The target is the lichenan-specific phosphotransferase enzyme IIB component from Bacillota.

Target sequence: MKNIMLMCNAGMSTSVLVRKMERVVEERNLELTIWAISETDFEKNWRKADAILLGPQVNYMKDKVIETVGDNVSVAVIDIVDYGRMNGEKVLDLAISLL

Starting nanobody, numbered sequentially along the chain: EVQLVESGGGLVQAGGFLRLSCELRGSTFSVYAMAWFRQAPGKEREFVAGMTPDGDKTEFVKGRFTISRDNAKSTVYLQMSSLKPEDTAIYFCARAFHGGTNWDDLDDYYWGRGTQVTVSS

In silico complex, binder last:
């Protein structure tokens, strides 16, 4: 089981995106766990992640996140078009590329 | 496949006790906030209790219902005591898509099938 953590600002879109990604995980019979956290929960949660995806609205944090996690966890920013369209498949493909 | 497996419901007399259990299968339990909701006939589904992976908990039926979790068993519990007929409902286990304390949005959950609790007077 690999754990994929999304960090987004507080917003209704994040649950929709996670649900769509989880549907693709199920359809492909993958052993992946997807969950979301807010920025304030980052420090106590990042060690649970095998990969971290940043929502485009928190892209400004990318360098800080990479500095914190070092070589332990790969980090990428979700493409703004894929996020805006809630494209669970493309966002999941990004996460898998980090594993 | 993600599954929530609820158990422990049934018929109990007023003043009695029940312990509901819910096992999460197919994902890493320790990252998720877990909650219990209930729905009585003709009423909206309402929050009962929730617990983060870090142990922060919110219990709306104060003094009577207690949430707990066992990460080693991937299981969340609802200990119900001093049961009253108005507690009669279908109780739903819910796995949030997050690990936090925002319990209010019903769209934030993967839902169990529910278990009936009936409290006779």
């Amino acid at each position: 089981m690999k754990n994929i953590m999304l960090m987004c600002n507080a917003g209704m879109s994040t649950s929709v995106l996670v649900r769509k990604m989880e549907r693709v995980v199920e359809e492909r019979n993958l052993e992946l766990t997807i969950w979301a956290i807010s920025e304030t929960d980052f420090e106590k949660n990042w060690r649970k992640a095998d990969a971290i995806l940043l929502g485009p609205q928190v892209n400004y944090m990318k360098d800080k996140v990479i500095e914190t996690v070092g070589d332990n966890v790969s980090v990428a920013v979700i493409d703004i078009v894929d996020y805006g369209r809630m494209n669970g498949e493309k966002v999941l493909d990004l996460a898998i590329s980090l594993l | 496949e993600v599954q929530l497996v609820e158990s422990g419901g049934g018929l109990v007399q007023a003043g009695g006790f029940l312990r509901l259990s819910c096992e999460l299968r197919g994902s890493t339990f320790s990252v998720y906030a877990m909650a219990w909701f209930r729905q009585a006939p003709g009423k909206e589904r309402e929050f009962v209790a929730g617990m983060t992976p870090d142990g922060d908990k919110t219990e709306f039926v104060k003094g009577r219902f207690t949430i707990s979790r066992d990460n080693a068993k991937s299981t969340v519990y609802l200990q119900m005591s001093s049961l009253k007929p108005e507690d009669t409902a279908i109780y739903f286990c819910a796995r949030a898509f997050h690990g936090g304390t925002n319990w209010d949005d019903l769209d934030d959950y993967y839902w169990g099938r529910g278990t009936q609790v009936t409290v006779s007077s």

All structures and binding effects described here are computed predictions, not measurements.

## Mutant 1: Thr28Leu

Thr28Leu, in the binder's CDR1 loop, is predicted to strongly disfavor binding. Thr28 rests against target Asn3 and Thr33 and hydrogen-bonds to both, whereas the mutant has no reliable docked position. Leucine is larger and lacks a hydroxyl, so it probably suits these polar strand residues poorly. The starting design is retained.

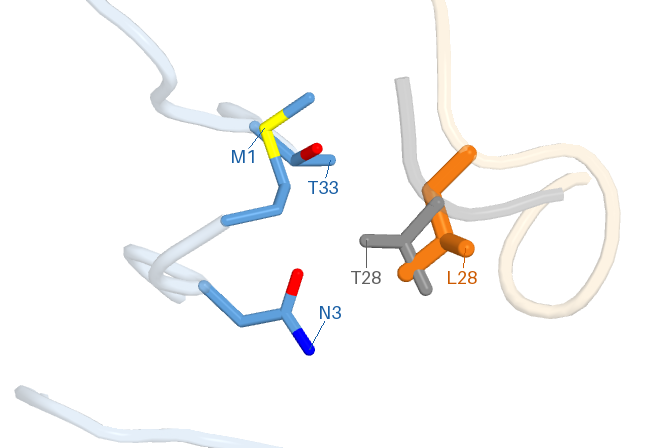
Thr28Leu, with the old side chain in gray, the new one in orange, and target Met1, Asn3 and Thr33 in blue. Each close-up shows one of several predicted models, with close polar atoms joined by dashes; the description keeps to bonds found in a majority of the models.

## Mutant 2: Ser30Gly

The Ser30Gly variant looks, in the prediction, like a far worse binder than the starting design. Ser30 in CDR1 only grazes target Lys48, yet with glycine the complex cannot be modelled convincingly. That faint contact does not explain the loss, although glycine may loosen the loop.

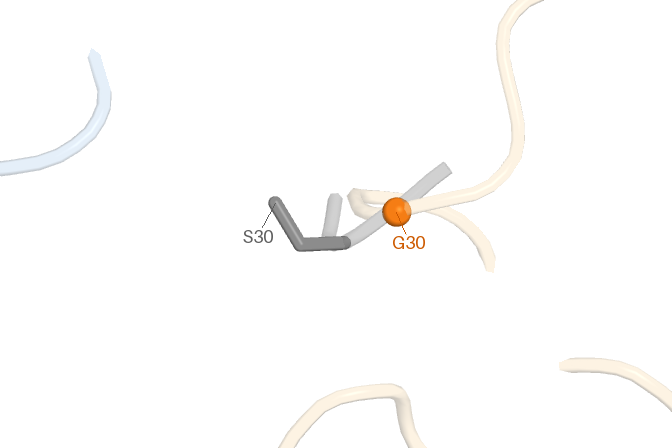
Ser30Gly, with no target residue near enough to draw.

## Mutant 3: Gly99Ser

If the binder takes on Gly99Ser in CDR3, its engagement with the target is expected to be enhanced. Gly99 merely brushes target Trp35 and Ala36. Ser99 forms a backbone-to-backbone hydrogen bond with Ala36, and binder His98 settles against the same residue. Because the bond uses main-chain atoms, serine may act by steadying the loop beside the target strand. This becomes the best design so far.

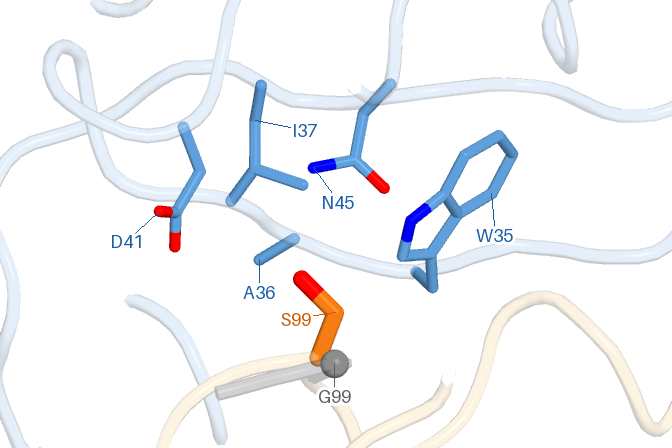
Gly99Ser beside target Trp35, Ala36 and Ile37.

## Mutant 4: Thr28Leu/Phe97Trp

The Thr28Leu/Phe97Trp change seems to hurt predicted binding badly. Beforehand, Phe97 in CDR3 lies against target Ser15, Val18, Arg19 and Glu22, and binder Thr28 bonds to target Asn3 and Thr33. Afterward, no dependable binding mode emerges. Thr28Leu alone has the same effect, so tryptophan cannot be judged here.

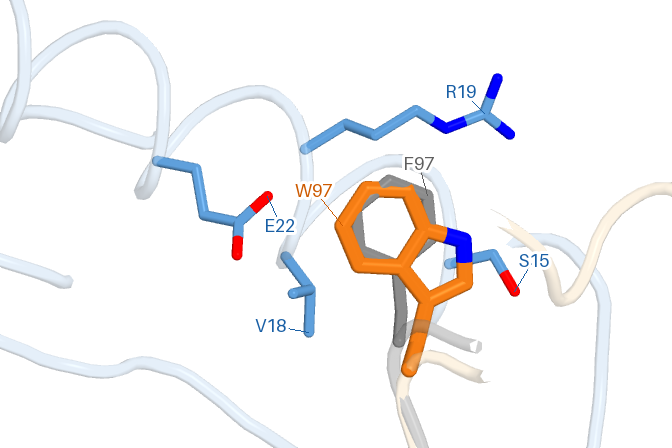
Phe97Trp beside target Ser15, Val18, Arg19 and Glu22.

## Mutant 5: Asp108Ala

Asp108Ala, within CDR3, strongly disfavors computed binding. Asp108 hydrogen-bonds to target Ser15, which alanine hardly reaches. Binder Asp107 gains contact with target Met12, while binder Thr28 loses its packing against target Asn3. The likely lesson is that a small nonpolar group cannot replace the carboxylate as a hydrogen-bond partner.

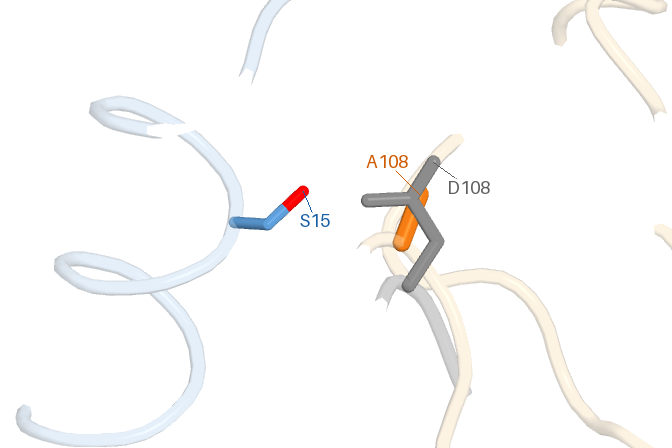
Asp108Ala beside target Ser15.

## Mutant 6: Arg95Asn/His98Phe

The Arg95Asn/His98Phe variant, altered in CDR3, is modelled as a much worse binder than the best design so far. Short, neutral Asn95 loses arginine's salt bridge to target Glu22, and binder Ser27 comes away from target Thr33. Phe98 extends histidine's contact with target Ala36 to Ala10, Thr14 and Ile37, and new hydrogen bonds reach target Asp41 and Arg19 from elsewhere. The lost charge pair may outweigh these gains, but the mutations are not tested separately.

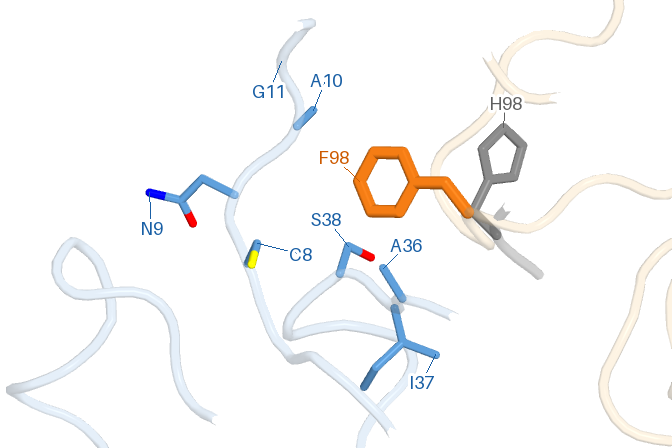
His98Phe near target Ala10, Ala36, Ile37 and their neighbors.

## Mutant 7: Tyr32Phe/Phe97Tyr

With Tyr32Phe/Phe97Tyr, the binder's engagement is predicted to be enhanced. In CDR1, Phe32 still lies against target Thr33 and Trp35 but gives up tyrosine's hydrogen bond to the Ile34 backbone. In CDR3, Tyr97 keeps the contacts with target Ser15, Val18 and Arg19 and the backbone bond to Ala36, though not the packing against Glu22. These contacts do not explain the gain, and neither mutation can claim it alone. Both are carried forward with Gly99Ser.

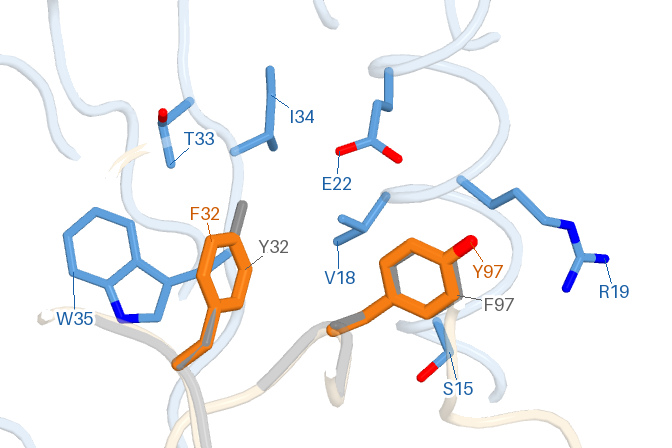
Tyr32Phe and Phe97Tyr with target Ser15, Val18, Arg19, Glu22 and Thr33 to Trp35.

## Mutant 8: Gly26Pro/Ser27Ile

The Gly26Pro/Ser27Ile change in CDR1 appears to hurt modelled binding. Position 26 still skims target Met1, position 27 still meets target Thr33, and binder Tyr97 adds contact with target Glu22. Nothing here accounts for the decline, though proline and branched isoleucine may restrict the loop unfavorably.

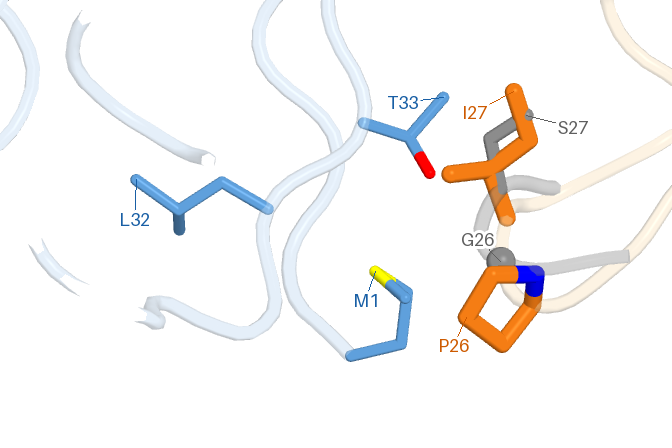
Gly26Pro and Ser27Ile beside target Met1, Leu32 and Thr33.

## Mutant 9: Asp54Leu/Asp108Tyr

Asp54Leu/Asp108Tyr, spanning CDR2 and CDR3, is predicted to disfavor binding severely. Asp54 lightly contacts target Lys44 and Lys48, and Asp108 bonds to target Ser15. Neither replacement holds a stable contact, the binder shifts, and its Ser27 leaves target Thr33. Given the Asp108Ala result, losing Asp108 may be enough, leaving the role of Leu54 unresolved.

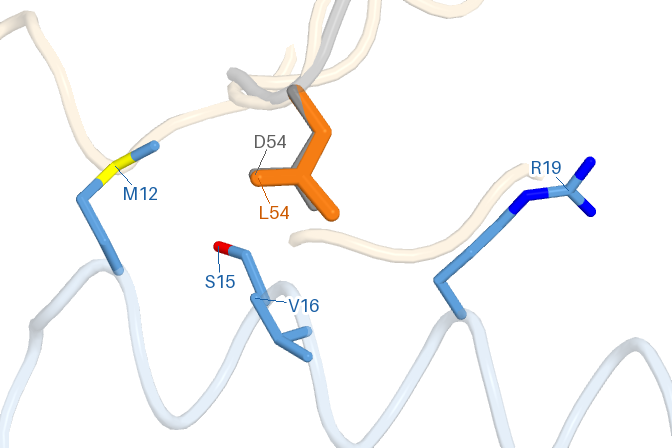
Asp54Leu, with the old binder laid onto the new pose and target Met12, Ser15, Val16 and Arg19 drawn.

## Mutant 10: Tyr97Leu

The Tyr97Leu variant looks like a worse predicted binder than the best design so far. Leucine preserves the contacts with target Ser15, Val18 and Arg19 and the backbone bond to Ala36, and binder Asp54 even gains a salt bridge to target Lys48. Since the partners of position 97 are unchanged, the cause may be shape: a flat ring could cover this helix better than a branched chain.

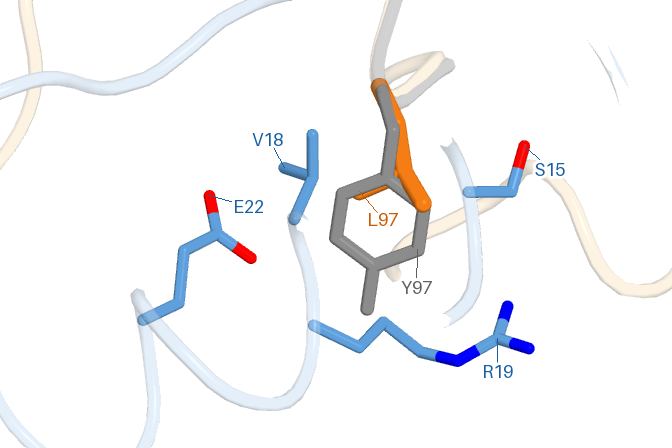
Tyr97Leu beside target Ser15, Val18, Arg19 and Glu22.

## Mutant 11: Tyr97Phe/Ser99Gly

If the binder takes on Tyr97Phe/Ser99Gly, restoring its original CDR3, its engagement is expected to be impaired. Phe97 keeps tyrosine's contacts, but Gly99 loses the backbone bond to target Ala36. The bridge from binder Asp54 to target Lys48 appears again without compensating. The result agrees with the earlier benefit of Ser99 but does not isolate the Tyr97 hydroxyl.

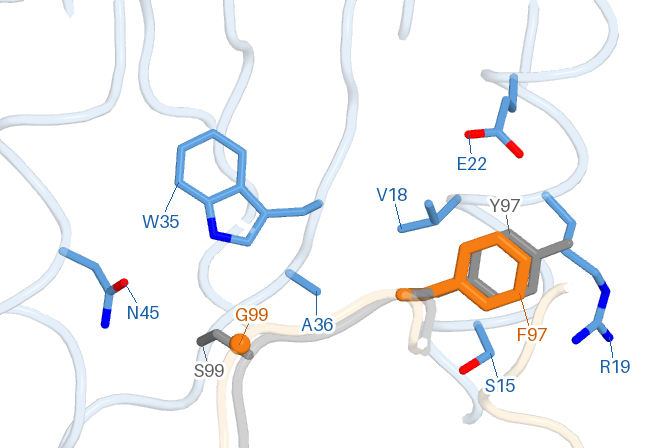
Tyr97Phe and Ser99Gly with target residues including Val18, Arg19, Trp35 and Ala36.

## Mutant 12: Val31Trp/Tyr97Asp

The Val31Trp/Tyr97Asp change seems to hurt computed binding greatly. Val31 in CDR1 normally sits against target Trp35 and Lys48, and binder Tyr97 covers the helix around target Val18. The mutant cannot be placed with confidence. Tryptophan may crowd its site, aspartate may bring charge against a nonpolar surface, or both.

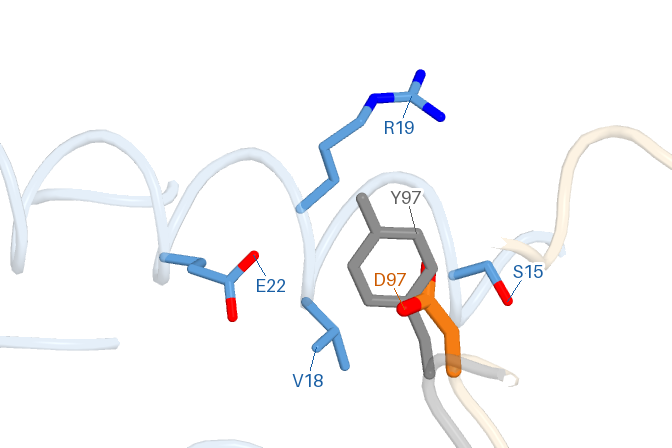
Tyr97Asp, laid onto the earlier design's pose, beside target Ser15, Val18, Arg19 and Glu22.

## Mutant 13: Val31His/His98Thr

Val31His/His98Thr, within CDR1 and CDR3, disfavors predicted binding. His31 keeps valine's contacts with target Trp35 and Lys48 and adds a hydrogen bond to Asn3, while binder position 98 remains only loosely engaged. However, binder Thr28 loses packing against target Asn3, as does binder Tyr97 against target Ser15. The new bond may come at the expense of the existing fit.

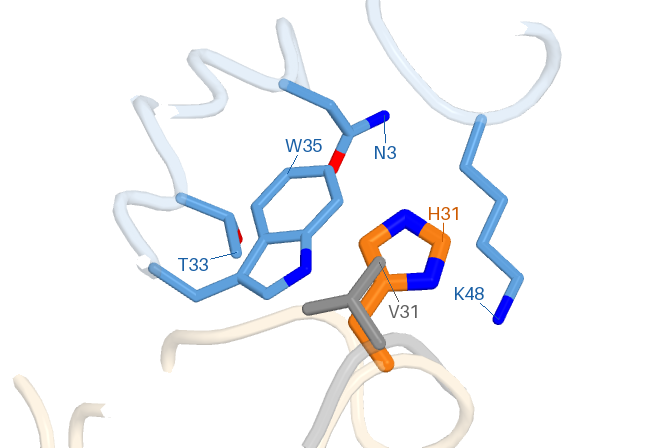
Val31His beside target Asn3, Thr33, Trp35 and Lys48.

## Mutant 14: Arg95Pro/His98Ile

The Arg95Pro/His98Ile variant is modelled as a far poorer binder than the best design so far. Arg95 pairs with target Glu22, and His98 brushes target Trp35 and Ala36, but replacing them leaves no credible complex. Proline removes the charge and may also distort the base of CDR3. The share due to isoleucine is unknown.

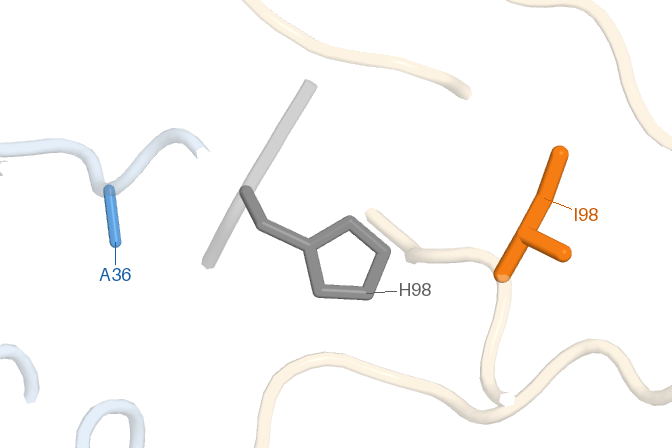
His98Ile, laid onto the earlier design's pose, beside target Ala36.

## Mutant 15: Arg95Ser/Asp108Glu

If the binder acquires Arg95Ser/Asp108Glu, its engagement is predicted to be severely impaired. The original residues hold target Glu22 and Ser15, respectively, and without them the docking becomes uncertain. Serine cannot form a salt bridge, and glutamate, though still acidic, may be too long. This pair cannot show whether Glu108 would be tolerated alone.

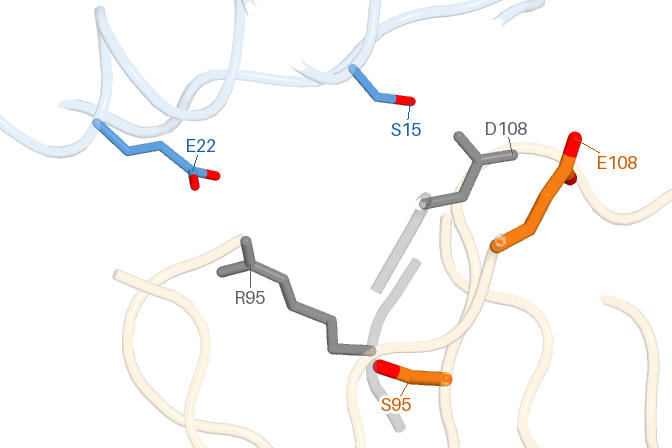
Arg95Ser and Asp108Glu with target Ser15 and Glu22.

## Mutant 16: Arg95Tyr

The Arg95Tyr change appears to hurt predicted binding sharply. Neutral tyrosine cannot reproduce the salt bridge to target Glu22, and no reliable complex results. This single mutation isolates position 95. Every replacement tried there removes the positive charge and accompanies a large loss, suggesting that the charge pair anchors CDR3.

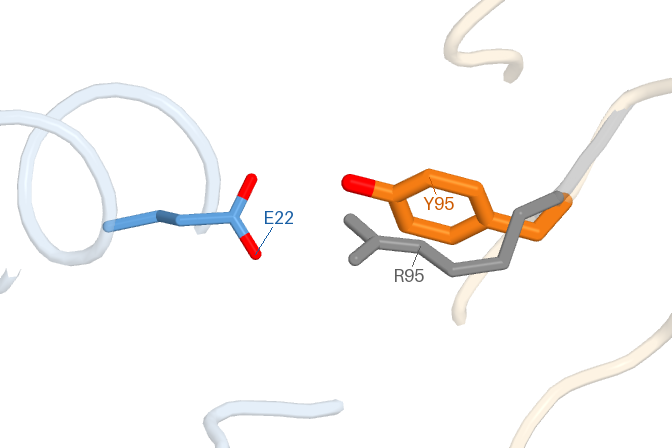
Arg95Tyr, laid onto the earlier design's pose, beside target Glu22.

## Mutant 17: Ser27Arg

Ser27Arg, within CDR1, has a roughly neutral influence on computed binding. Arginine maintains the contact with target Thr33 and adds a salt bridge to Glu26, while binder Tyr97 gains packing against target Glu22. The cost of desolvating and ordering a long side chain may cancel the benefit. Ser27 stays.

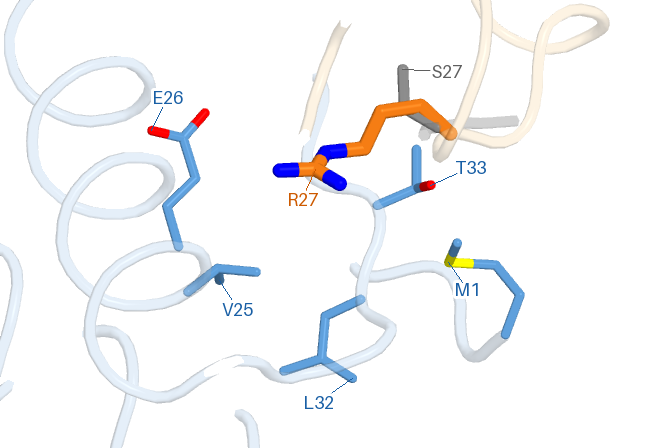
Ser27Arg near target Met1, Glu26, Thr33 and their neighbors.

## Mutant 18: Ser27Gly

The Ser27Gly variant looks, as modelled, like a worse binder than the best design so far. Serine rests against target Thr33, whereas glycine only grazes it and Met1. Lost packing or a looser loop may be responsible, and the bridge gained between binder Asp54 and target Lys48 again fails to compensate.

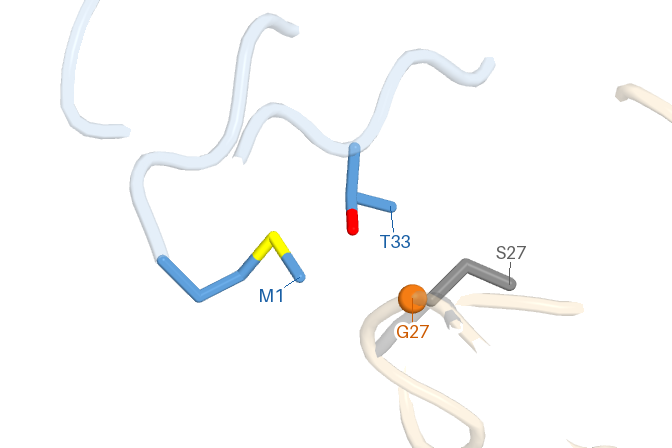
Ser27Gly beside target Met1 and Thr33.

## The resulting design

The best design overall carries Tyr32Phe/Phe97Tyr/Gly99Ser. It is predicted to bind better than the starting nanobody, and its interface is modelled with confidence.

Final sequence: EVQLVESGGGLVQAGGFLRLSCELRGSTFSVFAMAWFRQAPGKEREFVAGMTPDGDKTEFVKGRFTISRDNAKSTVYLQMSSLKPEDTAIYFCARAYHSGTNWDDLDDYYWGRGTQVTVSS

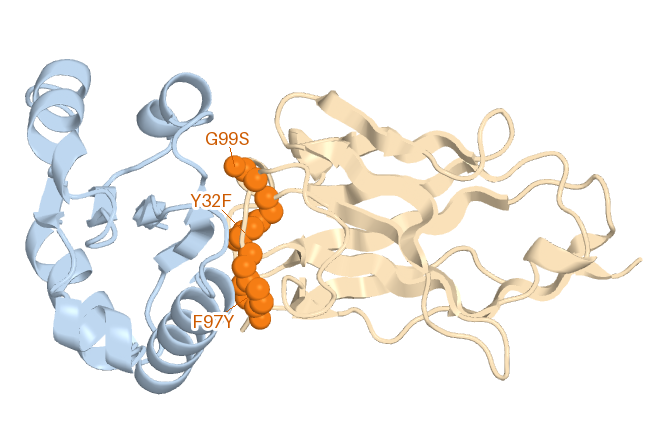
The final complex, with the target in pale blue, the binder in pale orange, and the Tyr32Phe, Phe97Tyr and Gly99Ser side chains as orange spheres.

## What the target wants

Along the target helix, the predictions favor a binder with positively charged Arg95 facing target Glu22, Asp108 hydrogen-bonding to target Ser15, and an aromatic ring at position 97 over target Val18 and Arg19. Along the strands, they favor serine over glycine at binder position 99 for backbone pairing with target Ala36, small polar Thr28 against target Asn3 and Thr33, and compact Val31 and an aromatic residue 32 against target Trp35. The benefit of binder Phe32 and Tyr97 is established in these predictions only as a pair.

The predictions argue against replacing binder Arg95 or Asp108, placing leucine at positions 28 or 97, or introducing glycine at positions 27 or 30. Extra salt bridges to target Glu26 or Lys48 accompany no net improvement, so preserving the existing polar anchors and loop fit appears more useful than adding contacts.